Designing a minibinder for an Imm33 domain protein

How does a small protein grip a surface that is both oily and acidic? Nonpolar side chains favor burial, while carboxylates resist leaving water unless they find a polar partner. This site on the Imm33 domain-containing immunity protein from Bacillota presents both.

Target sequence, possibly one domain of the protein: MSEFNDFPNTMVITLKEILDGKKPVLYVSHDEEDGMWQFLDGSDELDTDNARIVTLEEILEIDGSLSSLWDLPIGWKAERVNKDTKWVRQENA

Starting binder, 64 residues: MKWYLILPDGPVEAESFREVLALIAAEVQKPDNAEERRTFEYEVVDDDGNSYIVEATLRPRRPQ

Modelled complex:
Amino acid sequence: MSEFNDFPNTMVITLKEILDGKKPVLYVSHDEEDGMWQFLDGSDELDTDNARIVTLEEILEIDGSLSSLWDLPIGWKAERVNKDTKWVRQENA
Amino acid sequence: MKWYLILPDGPVEAESFREVLALIAAEVQKPDNAEERRTFEYEVVDDDGNSYIVEATLRPRRPQ
């Protein structure tokens, strides 16, 4: 069983519109500076209106396809064109 | 632009909004009996003195 190394209750960064089902997750990063995960829609910067912090377990329940990124290394990102296309992984630096 | 996370012990300075979010994630308490969804609200202030609320949500694990 492939799964994230992080605990399910690990807090991660996402967007209100993703949680509300209005936008897909199209950009995922596993940040080198602190190990934080970000699950974003690829078009907006984080701001006070759209930023939300939830558990890793919660975001995975909203979009089960994210489970395929369990092995995304720290310092890497994954992007896709839409929810039906493959993830393309690349180093963030 | 600097940001400030307002905590009971005083403000904590951050160099970016993304850094404030990381500070909030570290502050979220995980109580021993988290049987229900809990939403925490954190006050954040920018360099212009504007105040905002950022939400962090912890939900109970569901046994299967």

All structures and binding changes here are computed, and none is confirmed by measurement.

At the start, the binder's first helix lays Phe17 and Leu21 on a patch around target Leu46 and Ala51, and points Arg18 toward target Asp31, Glu33 and Asp34. Its fourth strand pairs with the backbone of target Ile53, and the following loop reaches a glutamate-rich target helix. Each candidate is made by editing the best binder so far, called the incumbent, and is compared with it.

Does binding rise after F17L and R18K?

Prediction: No, it stays about flat. On the helix, Lys18 keeps arginine's salt bridges to target Asp31, Glu33 and Asp34, suggesting that either positive side chain can serve. The smaller Leu17 still meets target Asp47 and Thr48 but loses Leu46 and Ala51. The starting design remains the incumbent.

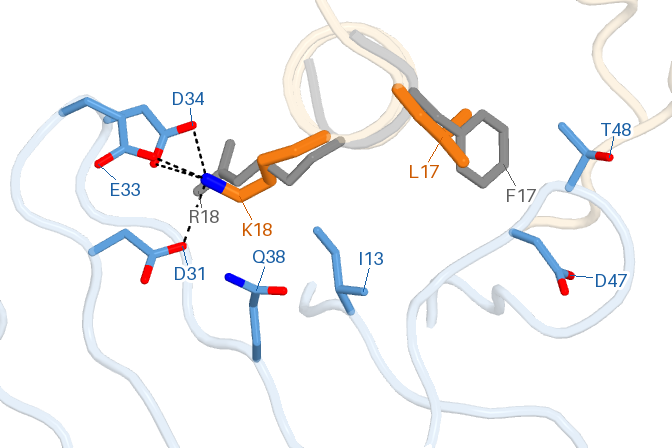
R18K and F17L near target Asp31, Glu33, Asp34 and Thr48, with old side chains gray, new ones orange and target residues blue. The close-ups each come from a single predicted structure, whose polar contacts are dashed; a bond that most other predictions lack is treated as absent in the text.

Is the V28Y, R59K candidate a poorer binder than the incumbent?

Prediction: Yes, a poorer binder. Tyr28 on the helix rests against target Met11, as valine does. Lys59 in the loop retains the salt bridge to target Glu61 but loses contact with Glu58. Either tyrosine's bulk or lysine's shorter reach could be responsible, and neither edit is kept.

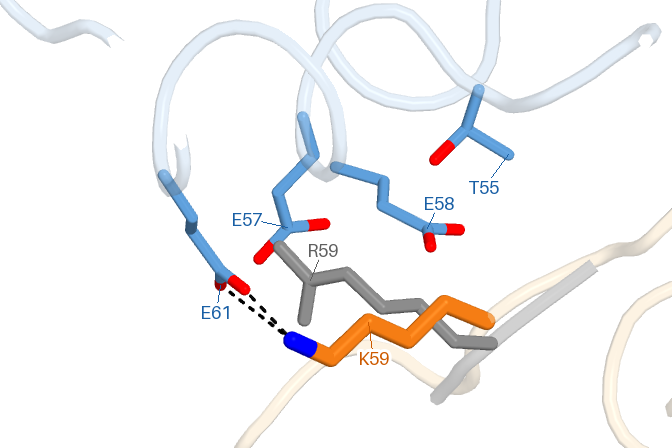
R59K beside target Thr55, Glu57, Glu58 and Glu61.

What's the binding outcome of R18D with K30R?

Prediction: A large reduction. The candidate cannot be placed reliably on the target, so its contacts are unknown. In the incumbent, Lys30 touches target Asn9 and Arg18 pairs with the acidic cluster. Aspartate would plausibly repel that cluster, though its effect is not isolated. Both edits are dropped.

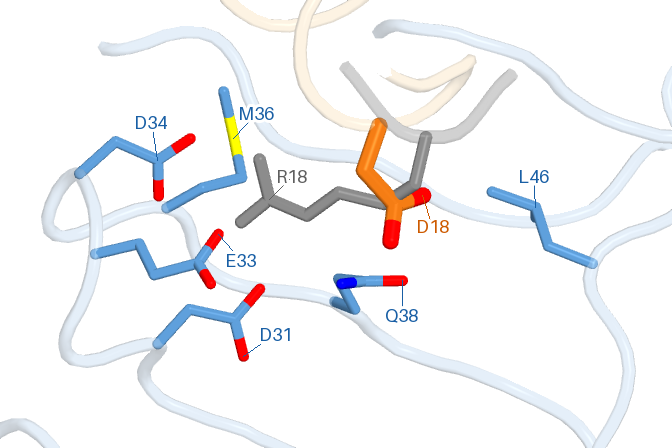
R18D with target Asp31, Glu33, Asp34 and Met36.

True or false: compared with the incumbent, L21S with L58F changes binding very little?

Prediction: False; binding deteriorates sharply, and no dependable complex emerges. Binder Leu21 normally sits among target Ile13, Leu46, Ala51 and Ile53, a nonpolar patch that small, polar serine would cover poorly. Phe58 also adds bulk to the strand where leucine only grazes the target. The incumbent stands.

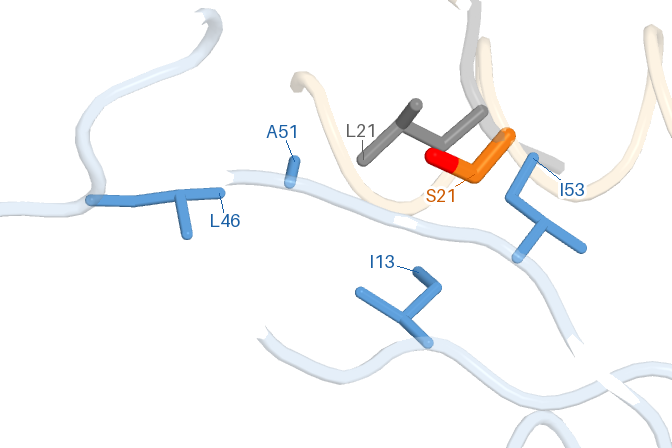
L21S among target Ile13, Leu46, Ala51 and Ile53.

Does binding rise after L21W and E55M?

Prediction: No, it falls steeply, leaving the binder's placement uncertain. Tryptophan may not fit the space that Leu21 occupies, and methionine cannot reproduce the salt bridge from strand residue Glu55 to target Arg52. Neither edit carries forward.

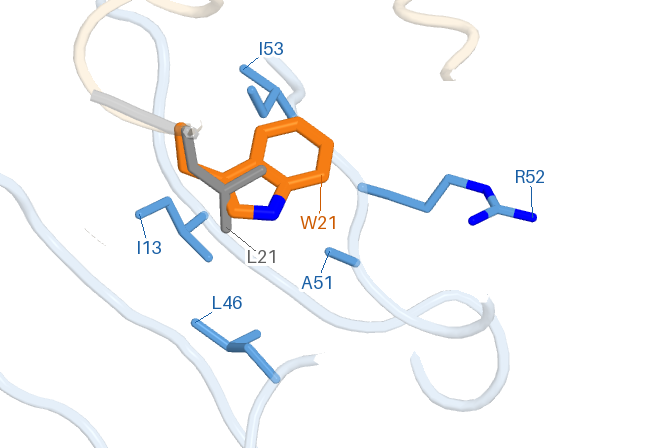
L21W, laid onto the earlier design's pose, near target Ile13, Leu46, Ala51 and Ile53.

Is the R18H, A25Y candidate a poorer binder than the incumbent?

Prediction: Yes, a far poorer one, with no trustworthy bound arrangement. Histidine is shorter than arginine and mostly neutral, so it probably serves the target's acidic cluster badly. Tyrosine may also crowd the helix face where Ala25 skims target Met11, Met36 and Ile53. Both edits are discarded.

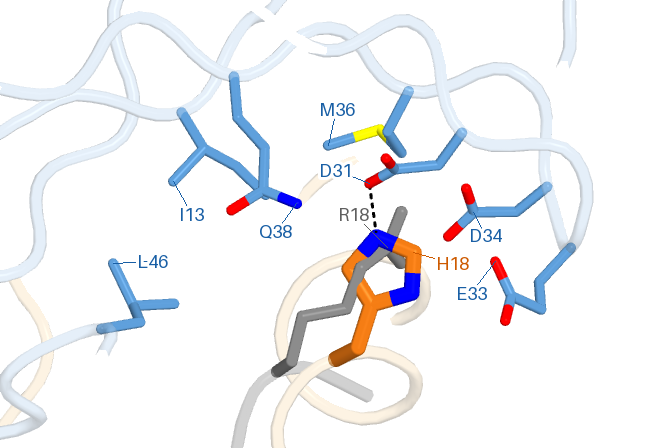
R18H near target Asp31, Glu33, Asp34 and Met36.

What's the binding outcome of R18N, V28E and R59N together?

Prediction: A large reduction. Asn18 loses the salt bridges to the acidic cluster, while Asn59 trades its bridge to target Glu61 for hydrogen bonds to Thr55 and Glu58. Binder Glu28 still touches target Met11. Every edit makes the binder more negative, which likely suits this acidic surface poorly. The incumbent stays.

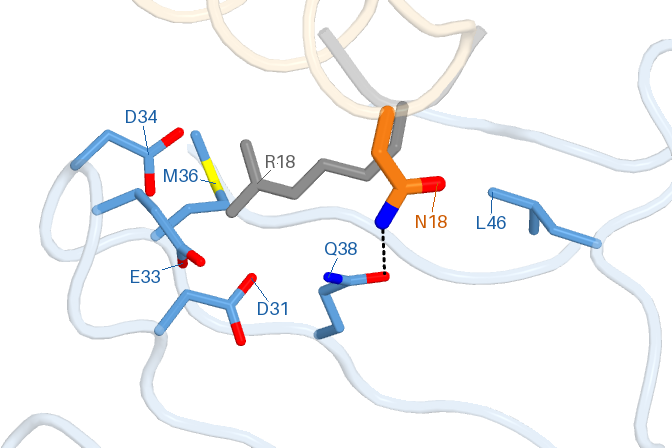
R18N with target Asp31, Glu33, Asp34, Gln38 and Leu46.

True or false: combining V28A, T57I and R62Y changes binding very little?

Prediction: False; binding improves. Ile57 keeps the backbone hydrogen bond to target Ile53, adds one to Thr55 and lies against Val54. Like threonine, isoleucine is branched and suits a strand, but it offers more nonpolar surface. Ala28 still meets target Met11, and neighboring binder Gln29 now engages target Met11 and the Asn9 backbone. Tyr62, like the arginine it replaces, only brushes target Glu57. The credit cannot be divided, and all three edits enter the new incumbent.

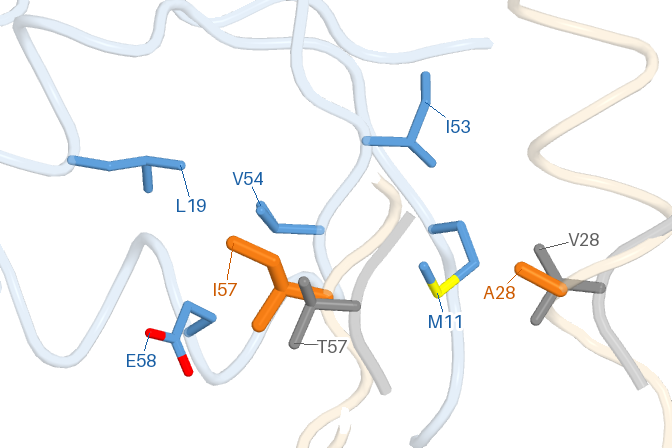
T57I and V28A with target Met11, Leu19, Ile53 and Val54.

Does binding rise after I57H and L58Q?

Prediction: No, it stays roughly level. His57 retains the backbone bond to target Ile53 and contact with Val54, losing the Thr55 bond but reaching Glu58. Gln58 sits more loosely than leucine against target Met11 and Thr55. This stretch of strand seems to tolerate some polarity, but the incumbent is retained.

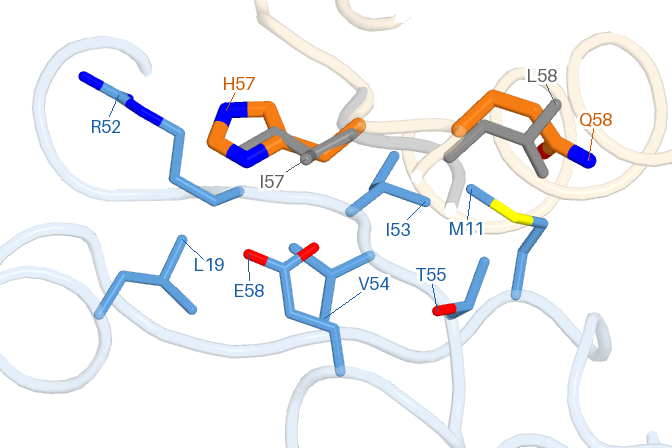
I57H and L58Q beside target Met11, Ile53, Val54, Thr55 and Glu58.

Is the F17V, L21I candidate a poorer binder than the incumbent?

Prediction: Yes, much poorer, and its position on the target is unresolved. Valine lacks the reach of Phe17, which spans target Leu46, Asp47, Thr48 and Ala51, and isoleucine reshapes the adjoining contact. Both new residues branch close to the backbone, which helices tend to disfavor. Being nonpolar is apparently not enough, and neither is kept.

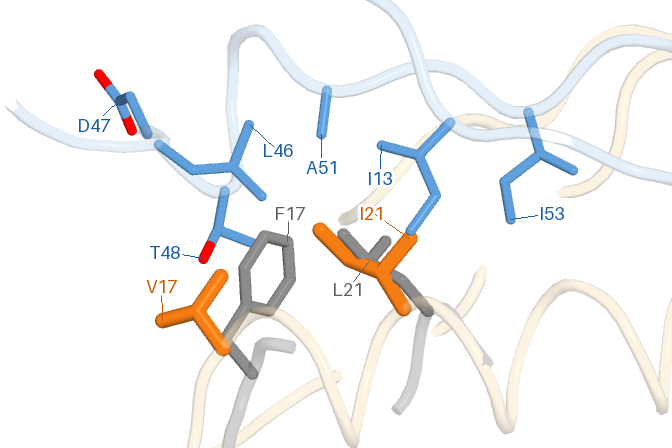
L21I and F17V among target Ile13, Leu46, Thr48, Ala51 and Ile53.

What's the binding outcome of F17L, R18H and R59N?

Prediction: A reduction. His18 hydrogen-bonds to target Asp34 but makes no salt bridges, and Asn59 gives up arginine's bridges to target Glu58 and Glu61. Leu17 loses target Thr48 and Ala51. Since F17L is tolerated alongside R18K, lost charge pairing seems the likelier cause. The incumbent holds.

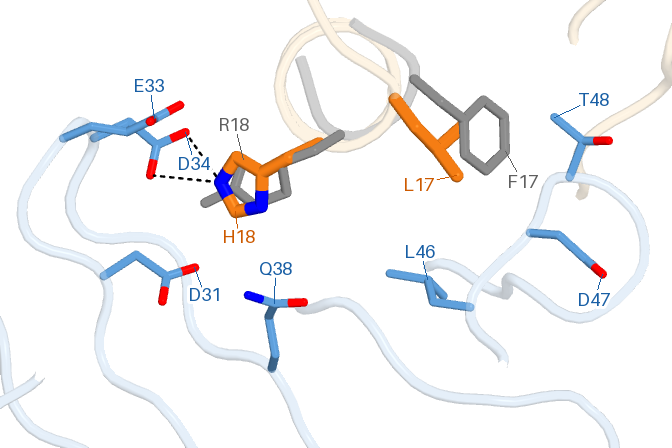
R18H and F17L near target Asp31, Asp34, Gln38, Leu46 and Asp47.

True or false: R18T with I57W changes binding very little?

Prediction: False; binding deteriorates. Trp57 keeps target Val54 and reaches Leu19, but loses the backbone bond to Thr55. Short, neutral Thr18 forfeits the salt bridges to the acidic cluster. The added nonpolar contact apparently fails to offset these losses, and both edits are dropped.

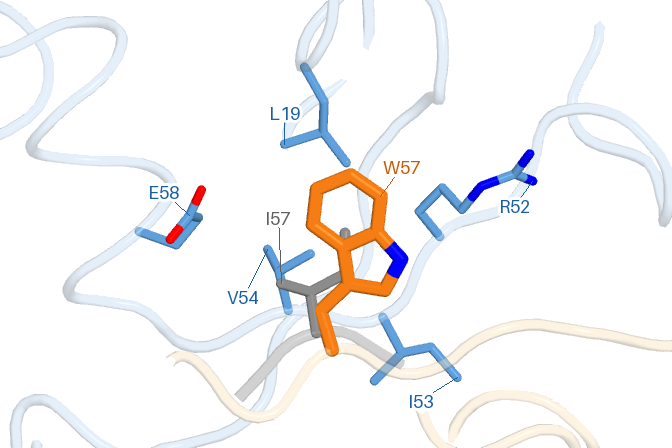
I57W beside target Leu19, Ile53 and Val54.

Does binding rise after A28L and E55D?

Prediction: No, it falls. Leu28 reaches target Ile53 as well as Met11, but binder Gln29 loses its hydrogen bond to target Asn9. Asp55 preserves the salt bridge to target Arg52, yet its backbone bond to target Ile53 disappears, as does the one from Ile57 to target Thr55. The edits may shift how helix and strand sit, and neither is kept.

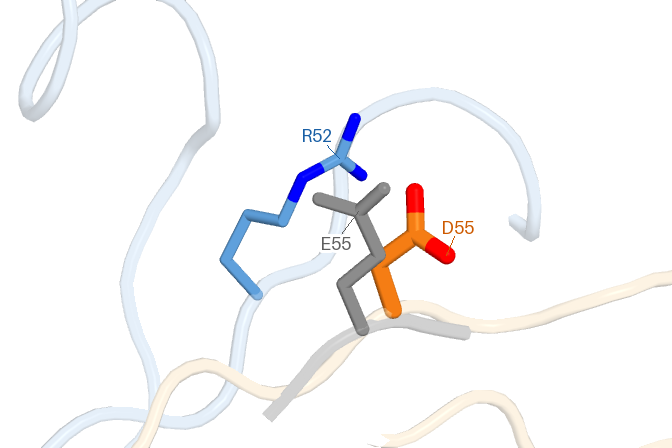
E55D beside target Arg52.

Is the P31H, L58V candidate a poorer binder than the incumbent?

Prediction: No, it is a better binder. Val58 stays against target Met11 but leaves Thr55, while binder Leu21 regains target Leu46. Loop position 31 makes no lasting target contact as either proline or histidine. Valine's preference for strands might help, but the contacts do not clearly explain the gain. This candidate becomes the incumbent.

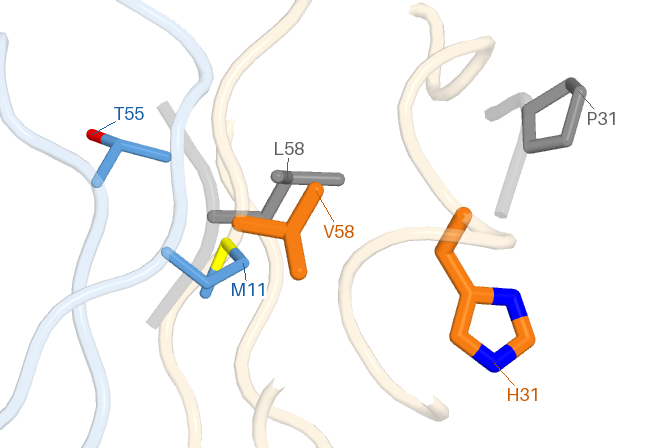
L58V and P31H with target Met11 and Thr55.

What's the binding outcome of A34V with Y62R?

Prediction: An improvement. Both positions lie in binder loops and neither touches the target consistently, before or after, so contacts offer no explanation. Restoring Arg62 could add long-range attraction to the acidic target, though that is conjecture. Both edits carry forward.

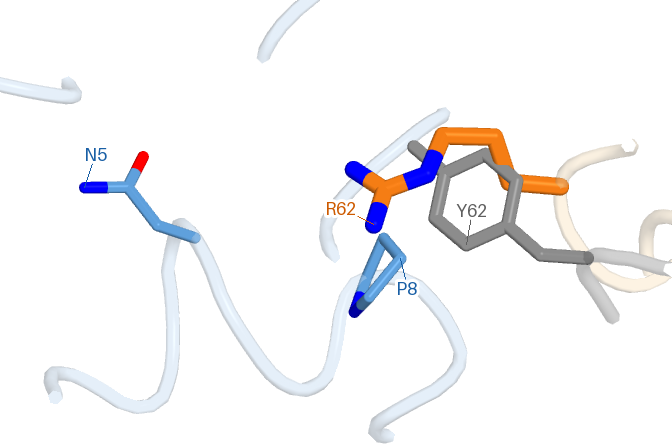
Y62R with target Asn5 and Pro8.

True or false: together, L21Y, V58F and R59I change binding very little?

Prediction: False; binding deteriorates severely, with no credible docked structure. Tyr21 brings a ring and a hydroxyl to leucine's nonpolar patch, Phe58 adds bulk where valine meets target Met11, and Ile59 cannot form salt bridges with target Glu58 and Glu61. Any of these could contribute, and none is kept.

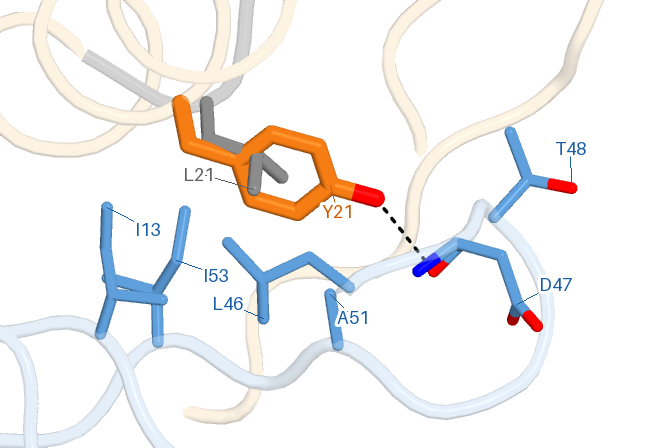
L21Y among target Ile13, Leu46, Ala51 and Ile53.

The best design overall carries V28A, P31H, A34V, T57I and L58V. It is predicted to bind far better than the start, with a confidently modelled interface.

Final sequence: MKWYLILPDGPVEAESFREVLALIAAEAQKHDNVEERRTFEYEVVDDDGNSYIVEAIVRPRRPQ

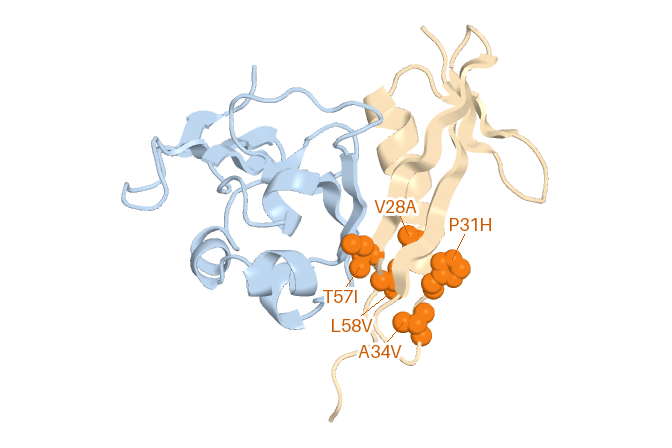
The final complex, with the target pale blue, the binder pale orange and side chains that differ from the start as orange spheres.

What does this target want from a binder? Because the edits come in groups, preferences at single positions are inferences. On the binder's helix, the predictions favor Leu21 against target Ile13, Leu46, Ala51 and Ile53, supported by a sizeable nonpolar residue such as Phe17. They favor a long, positive side chain at 18, arginine or lysine, facing the acidic cluster, and a small Ala28 beside target Met11, with binder Gln29 bonding to the target backbone.

Along the strand and following loop, they favor backbone pairing with target Ile53, Glu55 opposite target Arg52, branched nonpolar Ile57 and Val58 over target Val54 and Met11, and Arg59 paired with target Glu58 and Glu61. The changes to avoid, as they recur in candidates predicted to bind more weakly, are replacing Leu21, Glu55 or Arg59, removing the positive charge at 18, enlarging residue 28, and placing phenylalanine at 58.